Scientist: The target is a phage tail assembly chaperone-like domain-containing protein from unclassified Caudoviricetes.

Target sequence: MEVLMRIVVDLASGTVTNDTSFSPPAPATDVRASQARWHRNELIASVAWRVSRSNDEAELGLTPSEDRTALLQYVQALRDVPEQPGFASDITWPMDPAGA

Starting nanobody sequence: QVQLVESGGGLVQAGGSLRLSCAASGSTSNILSMGWYRQAPGKQRELVAVITTSGITHYADSVEGRSTISSDNAKNTVYLQLSSLKPEDTAVYYCNAFSIDGPDGRSDYYYWGQGTQVTVSS

Modelled complex:
Amino acid sequence: MEVLMRIVVDLASGTVTNDTSFSPPAPATDVRASQARWHRNELIASVAWRVSRSNDEAELGLTPSEDRTALLQYVQALRDVPEQPGFASDITWPMDPAGA
Amino acid sequence: QVQLVESGGGLVQAGGSLRLSCAASGSTSNILSMGWYRQAPGKQRELVAVITTSGITHYADSVEGRSTISSDNAKNTVYLQLSSLKPEDTAVYYCNAFSIDGPDGRSDYYYWGQGTQVTVSS
Repeated sequence: MEVLMRIVVDLASGTVTNDTSFSPPAPATDVRASQARWHRNELIASVAWRVSRSNDEAELGLTPSEDRTALLQYVQALRDVPEQPGFASDITWPMDPAGA
Repeated sequence: QVQLVESGGGLVQAGGSLRLSCAASGSTSNILSMGWYRQAPGKQRELVAVITTSGITHYADSVEGRSTISSDNAKNTVYLQLSSLKPEDTAVYYCNAFSIDGPDGRSDYYYWGQGTQVTVSS
């Protein structure tokens, strides 16, 4: 049974060698990871205006429209999705604190 | 860097309509949402409407039912249609864009235009 190896070509000499340090990525995992990052970015973007509002309210000393700590924790959990142990096969998506 | 250019402001009679446009240029590939804020004299800046690149929208209560935000992602342009205009809508309207740096989203950027005046008179 042969293991798939990367072939390296030296353009100067034309020599072809095996790159035994190369391990090909699992295709389904790479696709899932890209899709998960795209989804995470959509979620962050959908609440970015709430973060901007919360920042303005805090700077002006105004009564907050929503729980700022919970909102910022949600955004941070979204940023940390790729660091979850099961990423990108088993993802726990943070819940928007306003979407109860 | 992203530059935002607003247009479409002006003087309009109460009950009238306006369409605001905001074109983004520069490093636009990482823009994830665009939107509109407004600020009247002596008041805090407030959200009017926002749209993400996937089409998710949100409207402030004060304009819901009287406004439509839409985007032309190929032109990096967002539009805000305001109708049934009231004197209370008089404000400077600012375009906003939100972006992140790279696929991991570790740096957030908020870009603002210079604003366009909307004045609603009787």

Every structure and binding outcome here comes from prediction, not measurement.

What does the binder edit S33Y do? That CDR1 serine only grazes target A45.

Colleague: The variant ranks far worse, with no reliable pose. Tyrosine may be too bulky so close to the target helix.

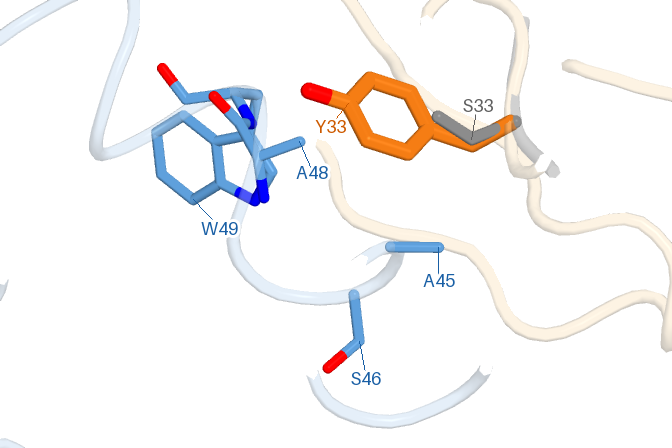
S33Y overlaid on the parent pose, with the old side chain gray, the new one orange and target A45, S46, A48 and W49 blue. These views use one predicted model apiece and draw its polar contacts as dashes; the text counts only contacts that most of the models share.

Scientist: What about T52F with R106H? In CDR2, T52 rests on target A45 and S46, while CDR3's R106 lies against target R79 and forms a salt bridge with D80.

Colleague: They are predicted to impair binding severely, leaving the placement uncertain. Crowding by the ring or loss of the charge pair could be responsible.

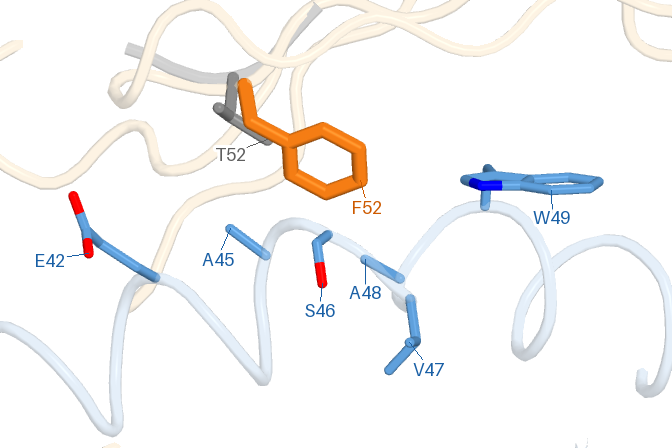
T52F on the parent pose, near target E42, A45, S46 and W49.

Scientist: And D104Q with S107W, both in CDR3? D104 has a salt bridge to target R37 and a backbone hydrogen bond with R40, and S107 brushes target R79.

Colleague: That ranks worse, and no dependable complex emerges. Removing a negative charge near arginines might hurt, as might the large tryptophan.

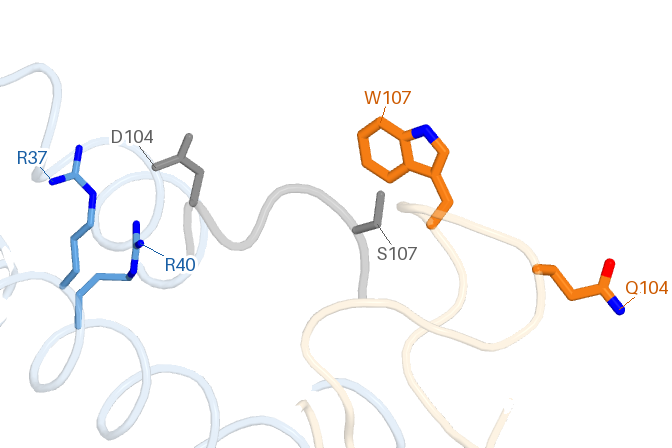
D104Q and S107W on the parent pose, with target R37 and R40.

Scientist: L32 in CDR1 sits against target N41 and A45. How does L32A fare?

Colleague: It ranks better and becomes the parent sequence. Alanine only skims target N41, E42 and A45. Elsewhere, binder Q44 meets target L60, I100 reaches target I44, and P103 gains a backbone hydrogen bond with target R37. D104 loses its salt bridge, and Y110 its packing on target S52. The smaller residue may let the nanobody settle differently.

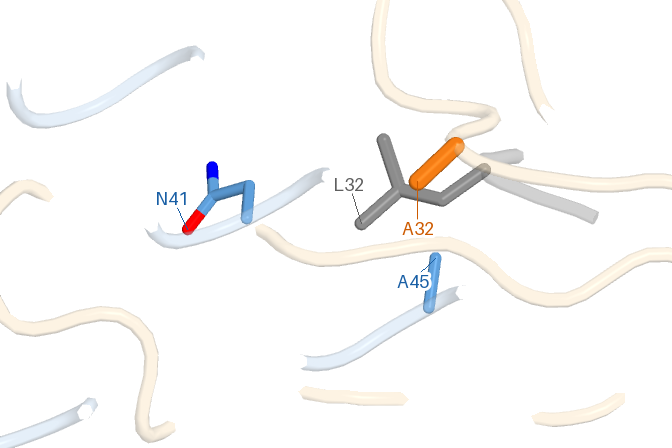
L32A beside target N41 and A45.

Scientist: Suppose that lightly touching alanine changes, as A32I, together with D104N. D104 still has its backbone bond with target R40.

Colleague: The variant ranks far worse and cannot be placed confidently. Isoleucine may bring back unwelcome bulk, though the lost charge could also matter.

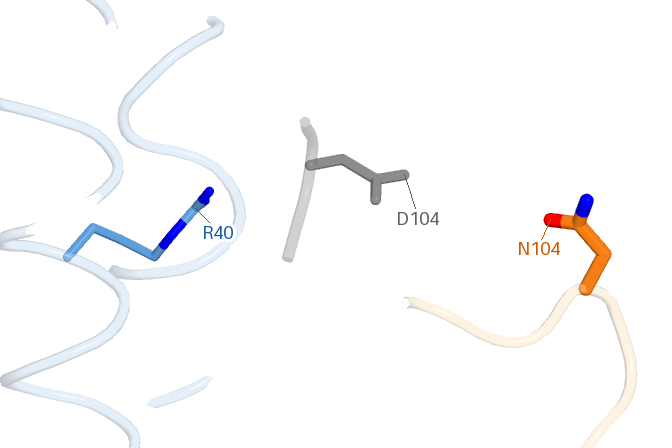
D104N on the parent pose, near target R40.

Scientist: I100 in CDR3 packs against target N41 and I44. What happens with I100L?

Colleague: It is predicted to impair binding. Leucine touches the same residues, and binder R45 even gains a salt bridge with target D56, so the contacts don't explain the result.

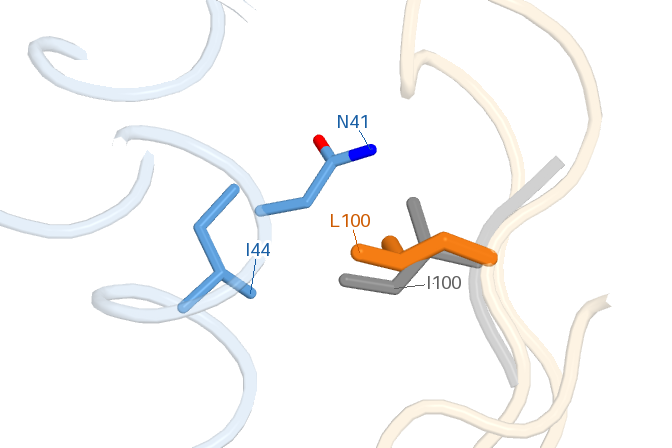
I100L by target N41 and I44, with the parent binder laid onto the variant's pose.

Scientist: Then I100H with P103E? Alongside I100's packing, P103 leans on target R37 and makes backbone hydrogen bonds with R37 and R40.

Colleague: This pair ranks far worse, without a trustworthy pose. Polar histidine may suit target I44 poorly, or losing proline may loosen the loop.

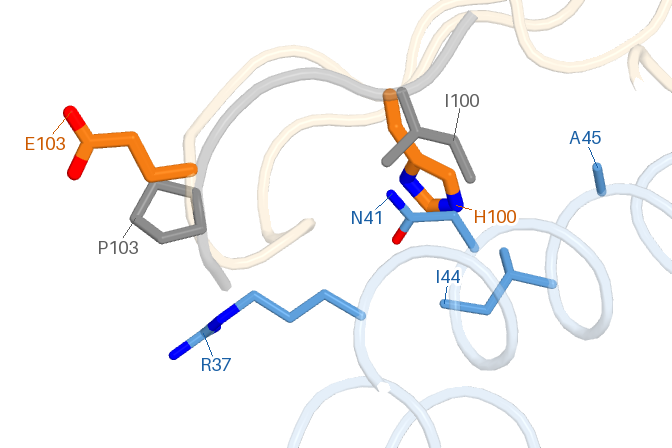
P103E and I100H with target R37, N41, I44 and A45.

Scientist: How about G102S with R106V? G102 just brushes target R40, and R106 engages target R79 and D80.

Colleague: Predicted binding is greatly impaired, and the pose is unresolved. Valine cannot form arginine's salt bridge, and serine may restrict a turn that glycine allows. Either could contribute.

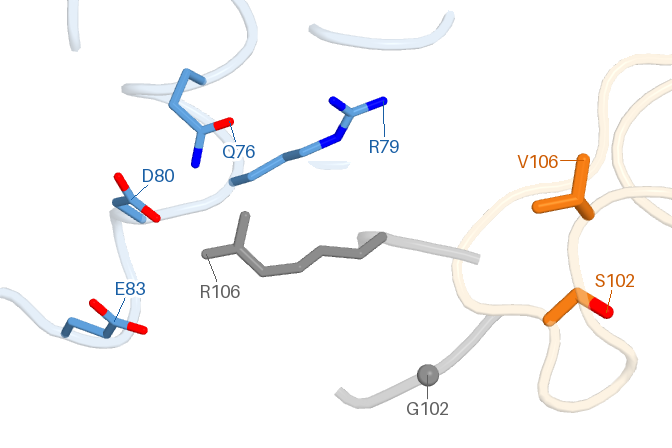
R106V and G102S on the parent pose, with target Q76, R79, D80 and E83.

Scientist: What if I100L is paired with Y110F? Y110, in CDR3, rests on target A48 and hydrogen-bonds to its backbone.

Colleague: It ranks worse. L100 keeps the same partners, while F110, lacking the hydroxyl, packs against target A48, V51 and S52. Binder R45 again pairs with target D56, but binder Q44 leaves target L60 and P103 loses its backbone bonds. Since I100L alone also ranks worse, Y110F need not be at fault.

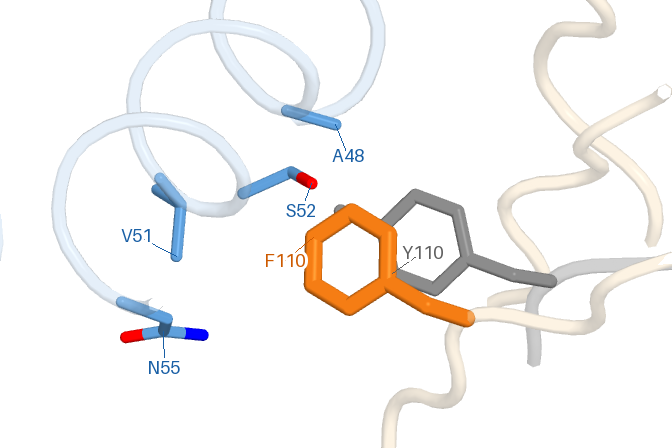
Y110F among target A48, V51, S52 and N55.

Scientist: Consider V50F with P103Y. V50 in CDR2 touches target W49, and P103 contacts target R37 and R40.

Colleague: They are predicted to improve binding greatly, and both enter the parent sequence. F50 covers target S46 as well as W49, and Y103 keeps proline's packing and backbone bonds. Binder D101 gains a backbone hydrogen bond with target N41, and Y110 a hydrogen bond to target S52. Meanwhile, T52 leaves target S46, and D104 loses its bond with target R40. The rings plausibly offer broader surfaces to tryptophan and arginine, but neither edit can take the credit alone.

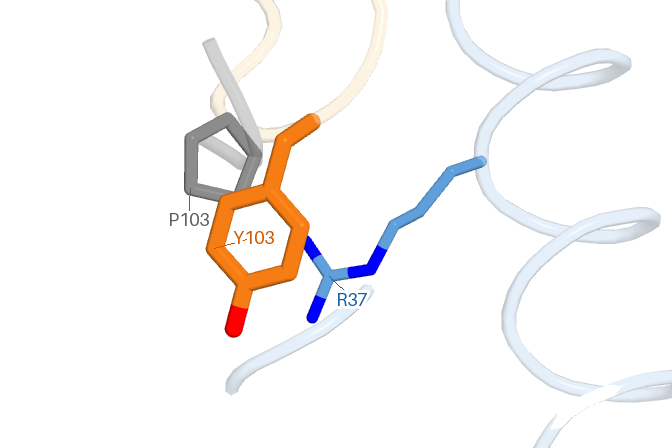
P103Y beside target R37.

Scientist: From there, Y103W with Y110L? Y103 holds target R37 and R40, while Y110 bonds to target A48 and S52.

Colleague: That ranks far worse, with no convincing placement. Tryptophan may be oversized, or leucine may be a poor substitute for a flat ring.

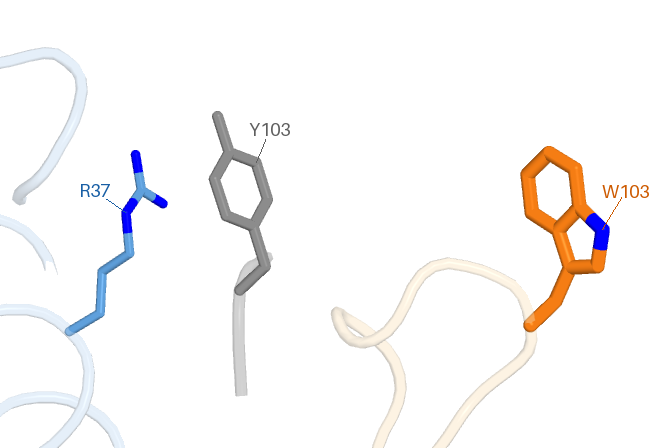
Y103W on the parent pose, next to target R37.

Scientist: And S54Y with F98Q? S54 in CDR2 touches target W38 and hydrogen-bonds to E42. F98 in CDR3 lies across target I44, A45 and A48.

Colleague: The edits are predicted to impair binding sharply, and the new contacts are uncertain. Glutamine probably covers that nonpolar patch poorly, and tyrosine may not fit where serine does.

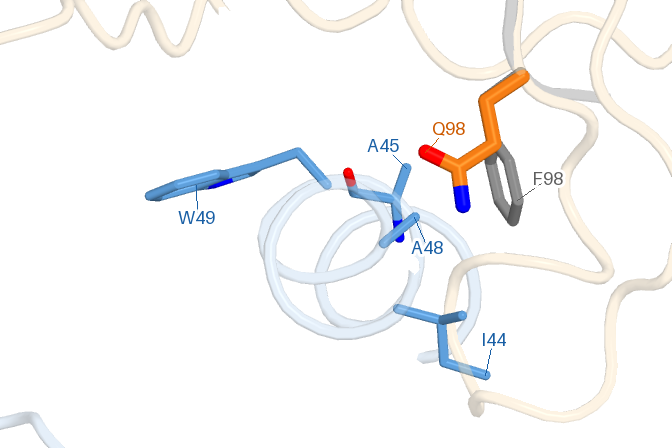
F98Q on the parent pose, facing target I44, A45, A48 and W49.

Scientist: T52 now packs against target E42 and hydrogen-bonds to it. What does T52G do?

Colleague: By itself it ranks far worse, giving no reliable pose. Glycine removes both the hydroxyl and the packing surface, and may also make CDR2 too flexible.

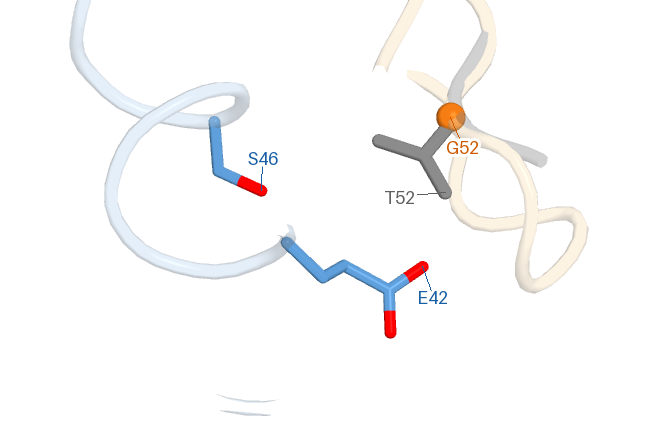
T52G on the parent pose, near target E42 and S46.

Scientist: What of T53P with D104H? T53 grazes target W38 and E42, and D104 now only skims target R40 and R79.

Colleague: The variant ranks far worse and has no clear placement. Such light contacts explain little, though proline could distort CDR2, and histidine removes a negative charge near arginines.

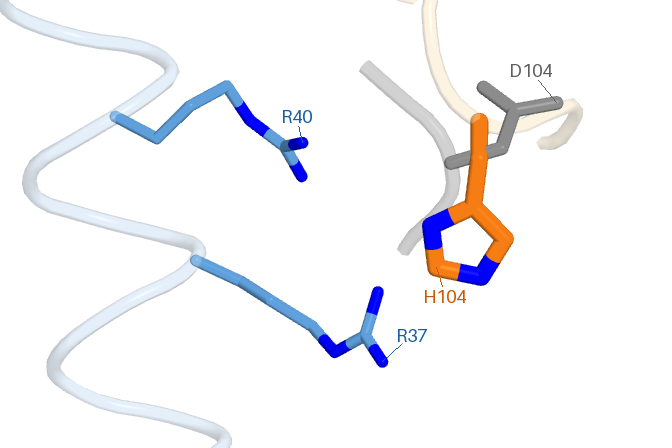
D104H on the parent pose, with target R37 and R40.

Scientist: Suppose A32L and Y103P restore those starting residues. A32 lightly meets target N41 and A45, and Y103 engages target R37 and R40.

Colleague: Predicted binding is badly impaired, with the pose in doubt. F50 remains, so it apparently cannot sustain the gain without A32, Y103 or both.

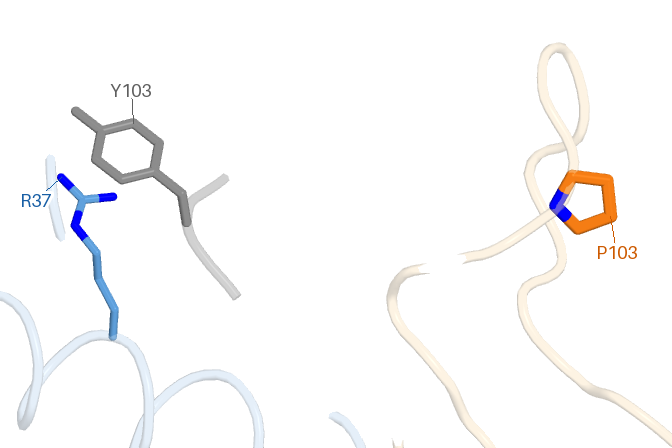
Y103P on the parent pose, beside target R37.

Scientist: How does I56S with Y110F do? I56 in CDR2 brushes target E42, while Y110 rests on target A48 and bonds to its backbone and to S52.

Colleague: It ranks better, making it the parent sequence. S56 still hardly reaches target E42, F110 packs against target A48 and S52 without the hydrogen bonds, and S54 loses its backbone bond with target E42. The ring seems sufficient here, and serine may suit the interface edge, but the contacts don't clearly explain the gain.

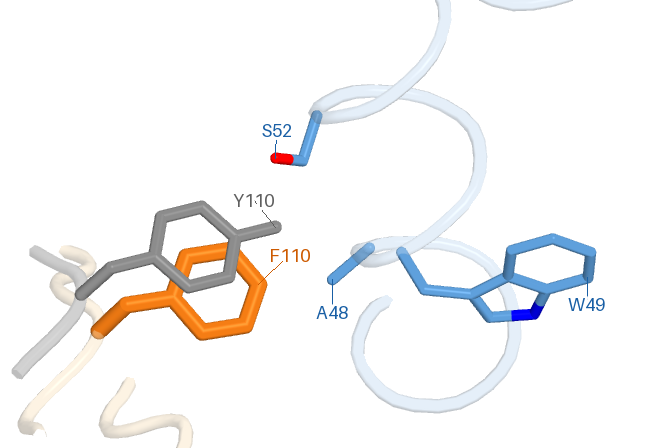
Y110F with target A48, W49 and S52.

Scientist: Which design is best overall?

Colleague: The one carrying L32A, V50F, I56S, P103Y and Y110F. It ranks far better than the start, and its predicted interface is confident.

Final sequence: QVQLVESGGGLVQAGGSLRLSCAASGSTSNIASMGWYRQAPGKQRELVAFITTSGSTHYADSVEGRSTISSDNAKNTVYLQLSSLKPEDTAVYYCNAFSIDGYDGRSDYFYWGQGTQVTVSS

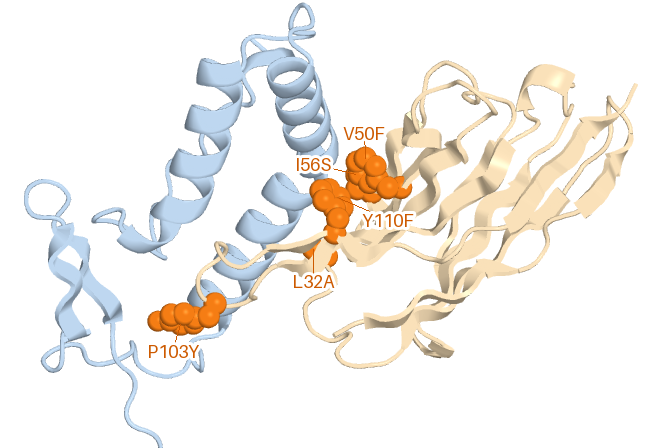
The final complex, with the target pale blue, the binder pale orange and side chains that differ from the start as orange spheres.

Scientist: So what does this target want from a binder?

Colleague: The predictions favor nonpolar and aromatic cover along its helices. Binder L47, F50 and H58 surround target W49, while binder F98, I100 and F110 span the target from N41 to S52. Small hydroxyl residues at binder positions 52 to 54 bond to target W38 and E42. In CDR3, Y103 lies on target R37, backbone bonds reach target R37, R40, N41 and R79, and R106 and D108 pair with target D80 and R79, respectively.

They also favor keeping binder positions 32 and 33 small, threonine at 52 and isoleucine at 100. Removing the charges at 104 and 106 or the rings at 98 and 110 looks best avoided, although that evidence comes only from paired edits.